# Substitutions in a nanobody against a Chloroflexota ester cyclase

The target was an ester cyclase from Chloroflexota, possibly a single domain of it.

Target sequence: MRRGDFNKKNVDALGDFLAEDIVDHNPPPNVEPGIAGIKVMFREFFAAFPDMSVQVDDLIAEGDKVVMRVTTTGTHQGDFMGIAATGKKVSFGEIHILRIADGKMAEHWGVEDQMGMMQQLGVIPS

Starting nanobody, numbered sequentially along the chain: QVQLVESGGGLVQAGGSLRLSCTASGYFNYFFRLAWYRQAPGKERELVAAIGFNGTTNYADSVKGRFTISRDNTKNTVSLQMDSLKPEDTAVYYCNARLPGWPGFAPYDFWGQGTQVTVSS

The predicted pose of the binder on its target:
């Protein structure tokens, strides 16, 4: 059930897990608010890294919030943030904070090790 | 973090009833899906019943009409009322709780340690 089914065919099913009025506090640039923007971001990321894999390293919960610390790996095989495919493998950390209401994500805060990723892609010096 | 603790298993005669209960610790309100699975010796683990946060239920055909799943979100508890028990219902019963993941992450499953149900003929 994990990545194969969810990643490939379930972009349209994100409404089952995202509140209709979800607020993303750290959106990528130039995306619509809400579910529509999140779907665009998800499609673009999977197009660029079709073998993407996420390992949950910690899960911490308190009150209405869940914190996930993850390591994301993938091979850069499509355009990403204006960077043409490099064929390079990446491994980078992310931290996501989710406010959950009624079994759905209502708010998101997220950070990614973008500098580490860009260094691994060879687009900035190590 | 999240622990699931099952209770209510045991030995019962065919035709009898048992009520299983599972309580989650750690945090409350956020399992969009709670379920019971079972595994008999030599068989694969199978879904018995599931219940969504909104109360929507799903049952295996072999238990429909005999088993009832319910959830109490104020107590973070899922229960399985098992009536008209048959020897074929003998298995270890496992509580499952499913938490949504961020897009690109699979939903995260938590499992209990299981509770034995034995139905004598």
């Amino acid at each position: 059930m994990r990545r194969g089914d969810f990643n490939k065919k379930n972009v349209d099913a994100l409404g089952d897990f995202l509140a209709e009025d979800i607020v993303d506090h750290n959106p990528p640039p130039n995306v619509e608010p809400g579910i529509a923007g999140i779907k665009v971001m998800f499609r673009e990321f999977f197009a660029a890294f079709p073998d993407m894999s996420v390992q949950v390293d910690d899960l911490i919960a308190e009150g209405d919030k869940v914190v996930m610390r993850v390591t994301t790996t993938g091979t850069h095989q499509g355009d990403f943030m204006g960077i043409a495919a490099t064929g390079k493998k990446v491994s980078f950390g992310e931290i996501h904070i989710l406010r959950i209401a009624d079994g759905k994500m209502a708010e998101h805060w997220g950070v990614e090790d973008q500098m580490g990723m860009m260094q691994q892609l060879g687009v900035i010096p190590s | 973090q999240v622990q699931l603790v099952e209770s209510g298993g045991g030995l019962v005669q065919a035709g009898g009833s048992l009520r299983l209960s599972c309580t989650a610790s750690g945090y409350f309100n956020y399992f969009f899906r709670l379920a019971w699975y079972r595994q008999a010796p030599g068989k694969e683990r199978e879904l018995v019943a599931a219940i969504g946060f909104n109360g929507t239920t799903n049952y295996a055909d072999s238990v429909k009409g005999r088993f009832t799943i319910s959830r109490d979100n104020t107590k973070n508890t899922v229960s399985l009322q098992m009536d008209s028990l048959k020897p074929e219902d003998t298995a270890v019963y496992y509580c499952n709780a499913r938490l949504p993941g961020w897009p690109g992450f699979a939903p995260y499953d938590f499992w209990g340690q299981g509770t034995q149900v034995t139905v004598s003929s």

The structures and effects on binding described here were computed, not measured, and are at best informed guesses.

## Y30V, F32I, P103L and P107E

In the nanobody's CDR1, Y30 lay against target G63, D64 and I100, and F32 against target F17 and G103. In CDR3, P103 sat among target L14, L18, I38, F42 and M105, while P107 touched F17. Replacing all four was predicted to impair binding, and the starting sequence remained the working design. The variant could not be placed reliably on the target, and no single substitution could be blamed.

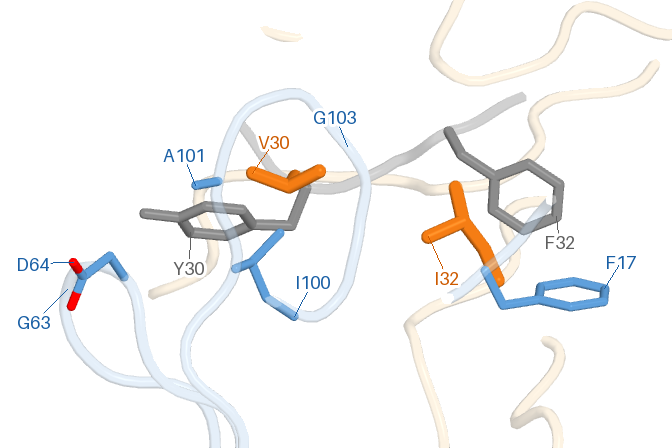
Y30V and F32I near target F17, G63, D64, I100 and G103, with old side chains gray, new ones orange and target residues blue. These views use one predicted model apiece and draw its polar contacts as dashes; only those that persist from model to model count as bonds in the text.

## D109E

Binder D109, in CDR3, had no consistent contact with the target. Lengthening it to glutamate was expected to hurt, and it was not kept. The binding position became uncertain even though the charge was preserved, a result the contacts did not explain.

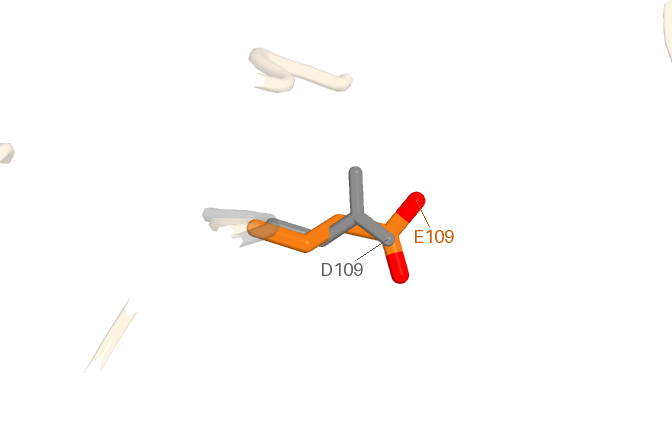
D109E laid onto the earlier design's pose, with no target residue close enough to draw.

## P107A

This trial changed only binder P107, which rested on F17 in a target helix. The predicted effect of alanine was negative, so proline stayed. No dependable complex emerged. In this design, the proline ring may have helped by touching F17 or by restraining the CDR3 backbone.

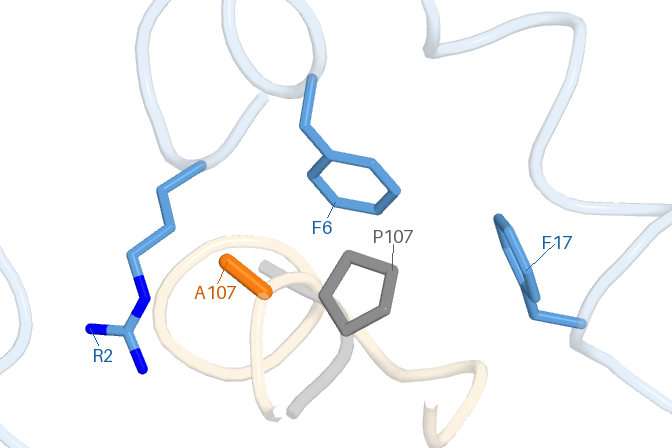
P107A laid onto the earlier design's pose, near target R2, F6 and F17.

## W102Q

Binder W102 reached from CDR3 to target I38 and M41 in a helix, and H96, L98, M105 and H108 in the strands. Glutamine was computed to be unfavorable and was dropped. The variant had no well-defined placement, probably because a smaller, polar side chain could not fill the largely hydrophobic space occupied by the indole ring.

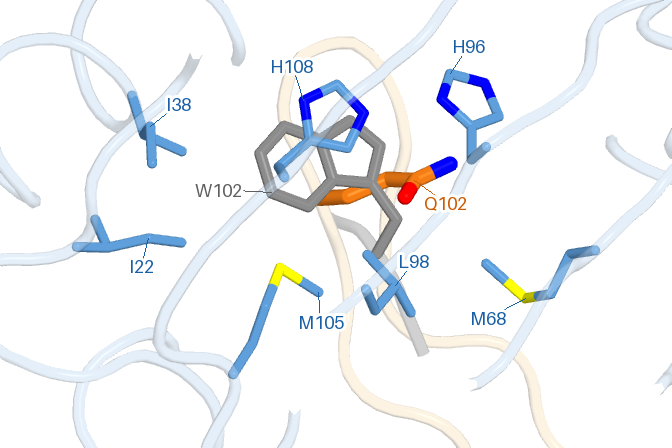
W102Q among target I38, M68, H96, L98, M105 and H108.

## P103M

Methionine replaced binder P103 in its nonpolar surroundings of target L14, L18, I38, F42 and M105. The variant was predicted to bind more weakly and was set aside. Its position on the target was unresolved. Although methionine matched the local chemistry, it may have been too long for this part of the loop.

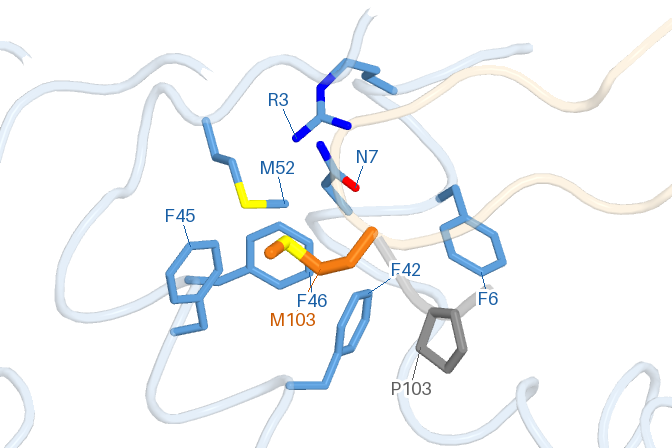
P103M laid onto the earlier design's pose, near target F6, F42, F45, F46 and M52.

## Y30Q and F105L

Two aromatic binder residues were replaced: Y30, beside target G63, D64 and I100, and F105, which reached target V54, M68, V70 and H96. The pair was expected to hurt and was discarded. With no trustworthy complex to inspect, the loss could not be assigned to either ring.

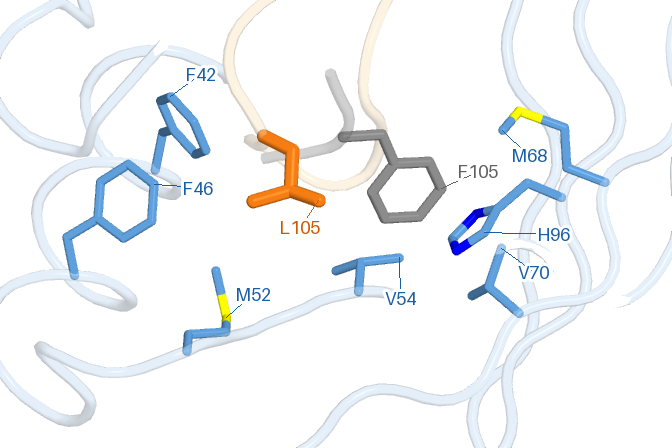
F105L near target F42, V54, M68, V70 and H96.

## Y30L, F53Y, P103G and F105G

This trial changed binder Y30 beside target D64 and I100, CDR2 residue F53 against target D102, and P103 and F105 at their hydrophobic contacts. The predicted effect was negative, leaving the working design unchanged. No convincing arrangement was found. Two new glycines could have loosened CDR3 and removed nonpolar surface, though their effect was not isolated.

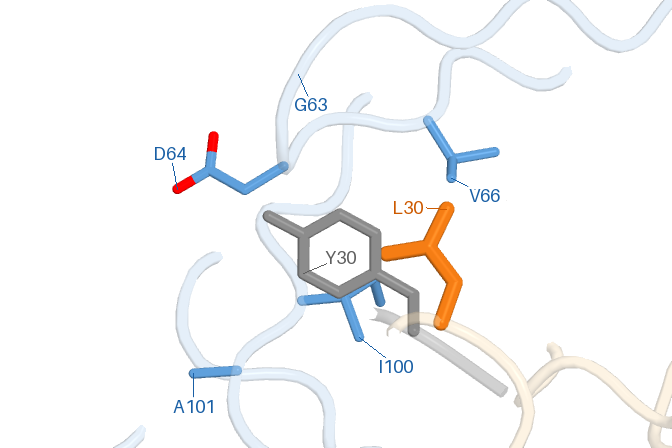
Y30L beside target G63, D64, V66 and I100.

## P100L

Binder P100, in CDR3, leaned on target F17. Leucine was predicted to impair binding and was not retained. The resulting model was too uncertain to yield contacts. Since leucine is also hydrophobic, proline's compact shape or its hold on the backbone may have been what mattered.

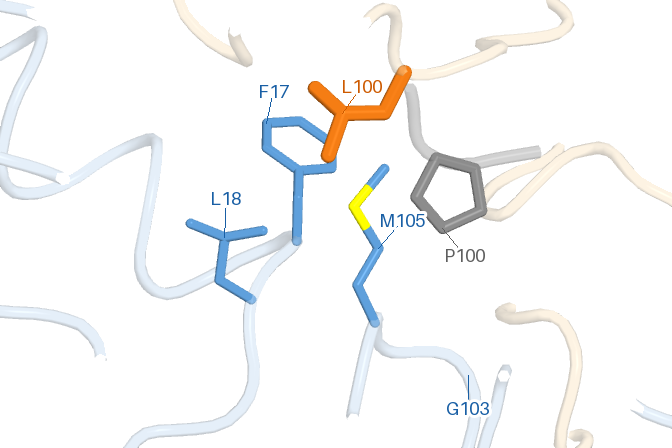
P100L near target F17, L18, G103 and M105.

## G26I, F53H, W102Y and P103V

Binder G26, in CDR1, made no lasting contact, F53 met target D102, and W102 and P103 shared target I38 and M105 among other neighbors. Together the four substitutions were computed to be unfavorable, and none was kept. The nanobody had no clear placement. Tyrosine may have underfilled the tryptophan site, but the other changes could equally have been responsible.

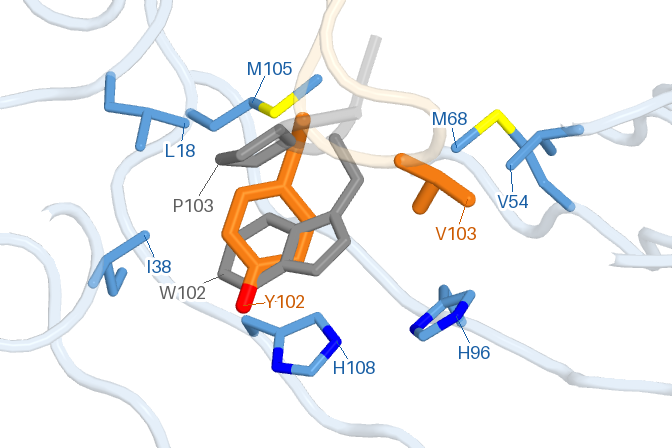
W102Y and P103V near target L18, I38, M68, H96, M105 and H108.

## Y30L, F32N, F53Y and A106G

Binder Y30 touched target G63, D64 and I100, F32 touched F17 and G103, and F53 touched D102. A106, in CDR3, only grazed target R3. This combination was predicted to improve binding and became the working design.

Binder L30 kept target D64 and I100, N32 kept G103, Y53 added G103 to its D102 contact, and G106 had no consistent partner. Binder W102 gained target L18 but lost M41, Y108 gained M68, P103 lost I38, and P107 left F17. The more polar N32 and Y53 may have suited the target's D102–G103 loop, though no substitution could be credited alone. Y30L and F53Y had also appeared with the two CDR3 glycines, so their value could not be read from that earlier group.

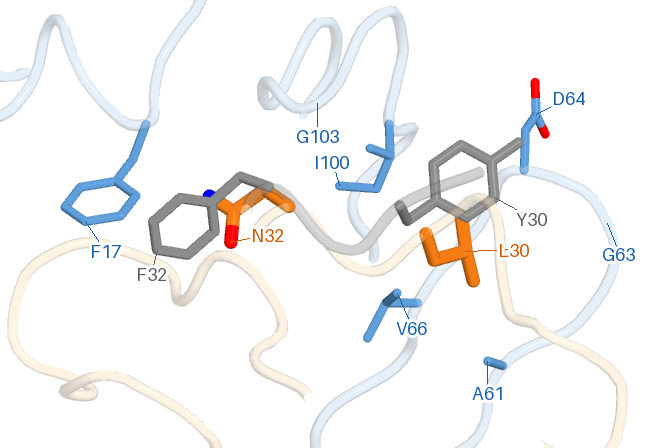
Y30L and F32N near target F17, G63, D64, I100 and G103.

## G104P and P107A

Binder G104, in CDR3, lightly brushed target R3, F6, F42, F46, M52 and V54, while P107 no longer held a regular contact. The double substitution was expected to help, and both were carried forward.

The pose shifted, bringing binder P104 against target L14, L18 and F42, while A107 found no stable partner. Binder P100 gained target I100, and P103 gained F6 and V54 but lost L14. Binder W102 lost target L18, and F105 lost V54. Proline at 104 plausibly added nonpolar surface and stiffened the loop. P107A, unfavorable alone in the starting design, may have been tolerated because its F17 contact had already gone.

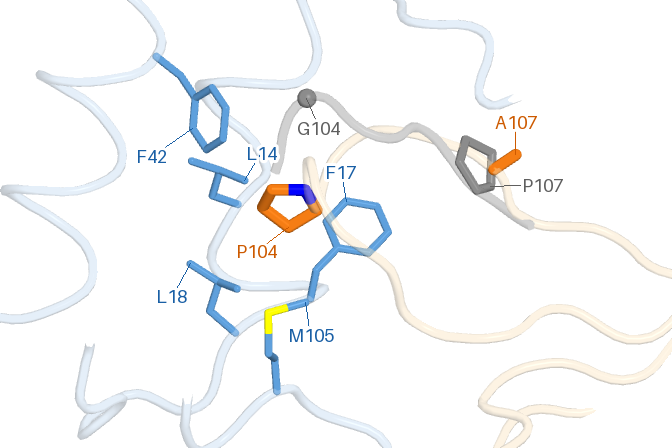
G104P and P107A near target L14, F17, L18, F42 and M105, with the old binder laid onto the new pose.

## P103S

Binder P103 now lay against target F6, F42 and V54. With serine there, the nanobody was predicted to bind much more tightly, and this became the working design.

The pose moved again, and S103 retained only target F6. Binder N32 and R98 gained target F17, and W102 reached D24. Binder P104 lost target L14 and L18, and F105 lost L14. Because serine itself touched less, the benefit probably came from letting the loop settle differently. A small residue beside the new P104 may have allowed a shape that consecutive prolines did not.

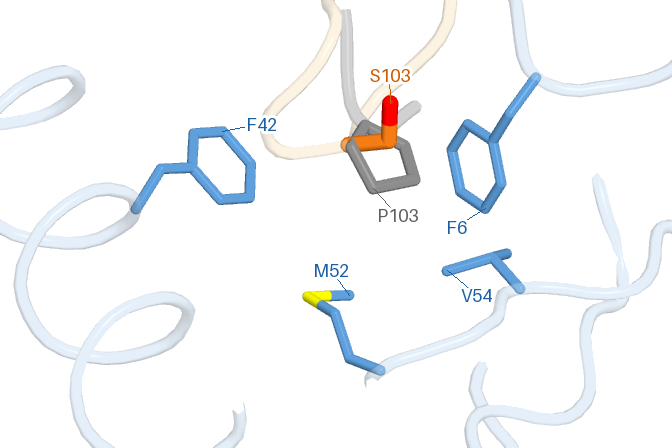
P103S near target F6, F42, M52 and V54.

## S103L and Y108H

Binder S103 touched target F6, and Y108, further along CDR3, lay against target G4, V56 and M68. The predicted effect of this pair was strongly negative, so neither was kept. The complex could no longer be modelled reliably. Leucine may have crowded the loop, as suspected for methionine, or histidine may have covered the nonpolar strand residues less well.

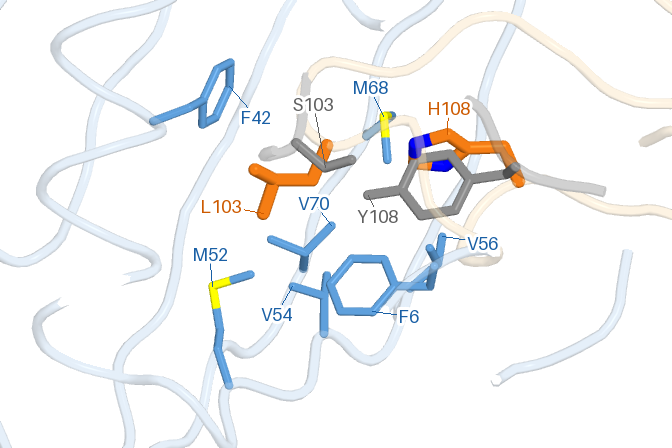
Y108H and S103L near target F6, F42, V54, V56 and M68.

## F110D

Binder F110, at the end of CDR3, rested against target R3 and strand residue L59. Aspartate was predicted to impair binding severely and was rejected.

D110 held no contact, despite the positive charge of target R3. Binder Y27 lost its packing against target L59, N32 lost G103 and W102 lost D24, although P100 gained M105. A short, charged side chain was probably a poor replacement for a ring covering leucine.

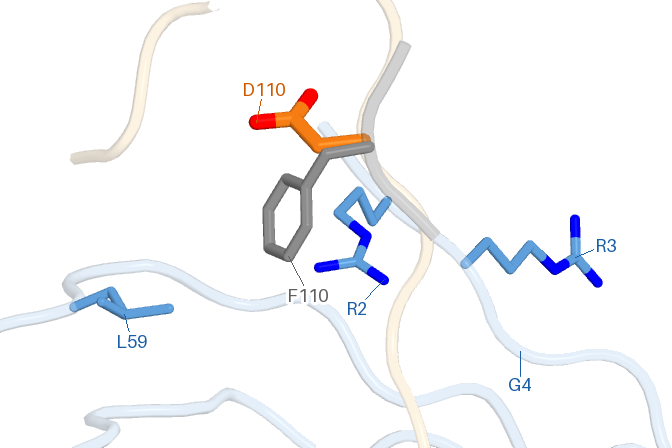
F110D near target R2, R3, G4 and L59.

## F110R

Arginine was next placed at binder F110, the same contact with target R3 and L59. It was computed to be highly unfavorable, and phenylalanine stayed.

R110 did not engage the target consistently, and the pose shifted. Binder Y27 lost its hydrogen bond to the target L59 backbone, N32 lost F17 and W102 lost D24, while F105 gained F42 and M52. The similar outcomes for opposite charges suggested that hydrophobic coverage of L59 was the requirement.

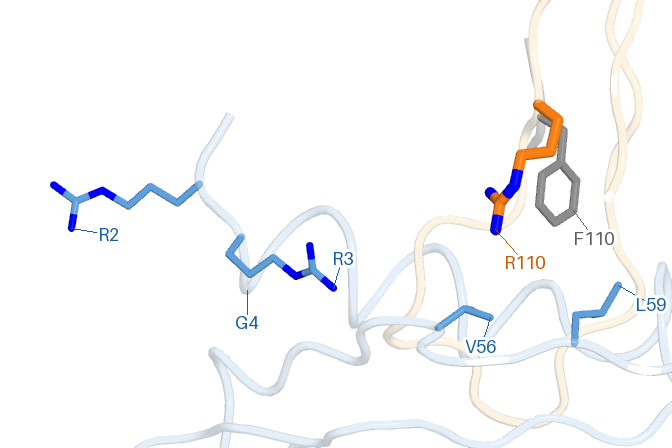
F110R near target R2, R3, G4, V56 and L59.

## D109H

Binder D109 now skimmed target R3 and G4. Histidine was expected to hurt and was not adopted.

H109 made only glancing contact with target R2 through D5. Binder Y27 gained target I60, and N32 lost F17. Losing a negative charge near arginines might have mattered, but that could not explain the earlier glutamate result. Aspartate's short shape may instead have suited the loop, which the contacts could not confirm.

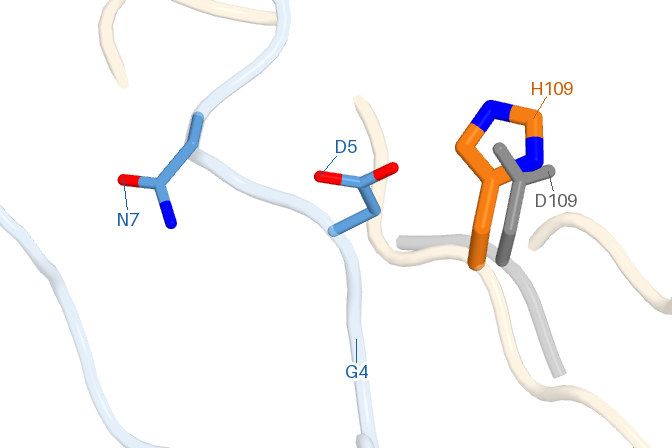
D109H near target G4, D5 and N7.

## P100I, P104W, Y108F and F110L

Binder P100 touched target I100, P104 met F42 and M52, Y108 lay on G4, V56 and M68, and F110 on R3 and L59. With all four replaced, the variant was predicted to bind far more weakly and was abandoned. No credible pose remained, although every new residue was hydrophobic. Removing two prolines and inserting a bulky tryptophan may have distorted CDR3, but the effects were inseparable.

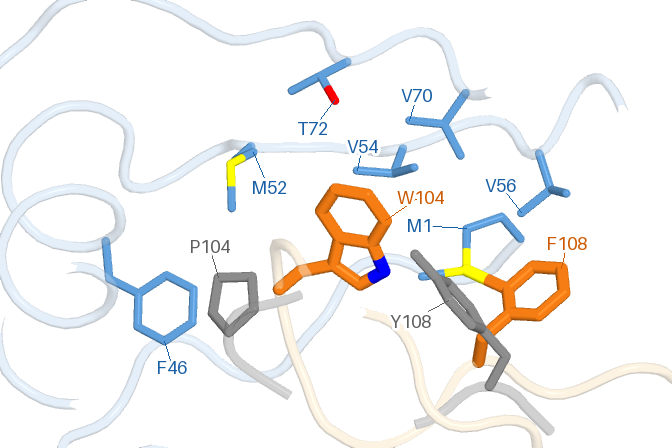
P104W and Y108F near target F46, M52, V54, V56 and V70.

## G101I

Binder G101, in CDR3, made only faint contact with target M68, L98 and M105. Isoleucine was predicted to improve binding and was kept.

I101 settled against target M68, which binder Y108 relinquished, and P100 took over target M105 from W102. The branched side chain probably filled nonpolar space over the strands that glycine had left open.

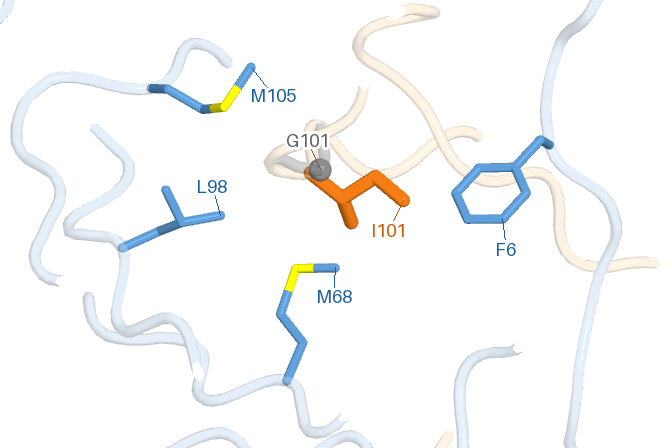
G101I near target F6, M68, L98 and M105.

## The final design

The best design overall carried Y30L, F32N, F53Y, G101I, P103S, G104P, A106G and P107A. Its interface was modelled with confidence, and it was predicted to bind much more tightly than the starting nanobody.

Final sequence: QVQLVESGGGLVQAGGSLRLSCTASGYFNLFNRLAWYRQAPGKERELVAAIGYNGTTNYADSVKGRFTISRDNTKNTVSLQMDSLKPEDTAVYYCNARLPIWSPFGAYDFWGQGTQVTVSS

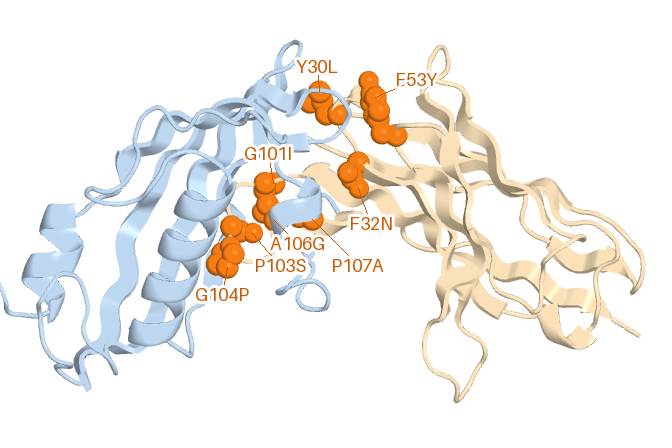
The whole final complex, with the target pale blue, the binder pale orange and side chains that differ from the start as orange spheres.

## What the predictions favor for this target

The predictions favored a CDR3 that covered the hydrophobic surfaces of the target's helices and strands. Binder W102 was central, lying among target D24, I38, M41, F42, H96 and L98 and hydrogen-bonding to H108. Around it, the preferred residues were proline at 100 against target F17, I100 and M105, isoleucine at 101 against M68, and a small serine at 103. Binder P104, introduced together with A107, met target F42, F46 and M52, and F105 met F6.

Along the strands, nonpolar or aromatic side chains were favored: binder L99 on target L59 and V66, Y108 on V56, and F110 on L59. Binder Y27 and N32 supplied hydrogen bonds to the backbones of target L59 and G103, respectively. Binder L30 covered target D64 and I100, Y53 lay against the D102–G103 loop, and N32, R98 and A107 joined P100 around F17.

The predictions argued against either charge at binder position 110, glutamine at 102, leucine at 100, bulky residues at 103, and glutamate or histidine at 109. Added hydrophobicity was favored where there seemed to be room for it, as at 101, provided the loop could still take a shape that fitted the target.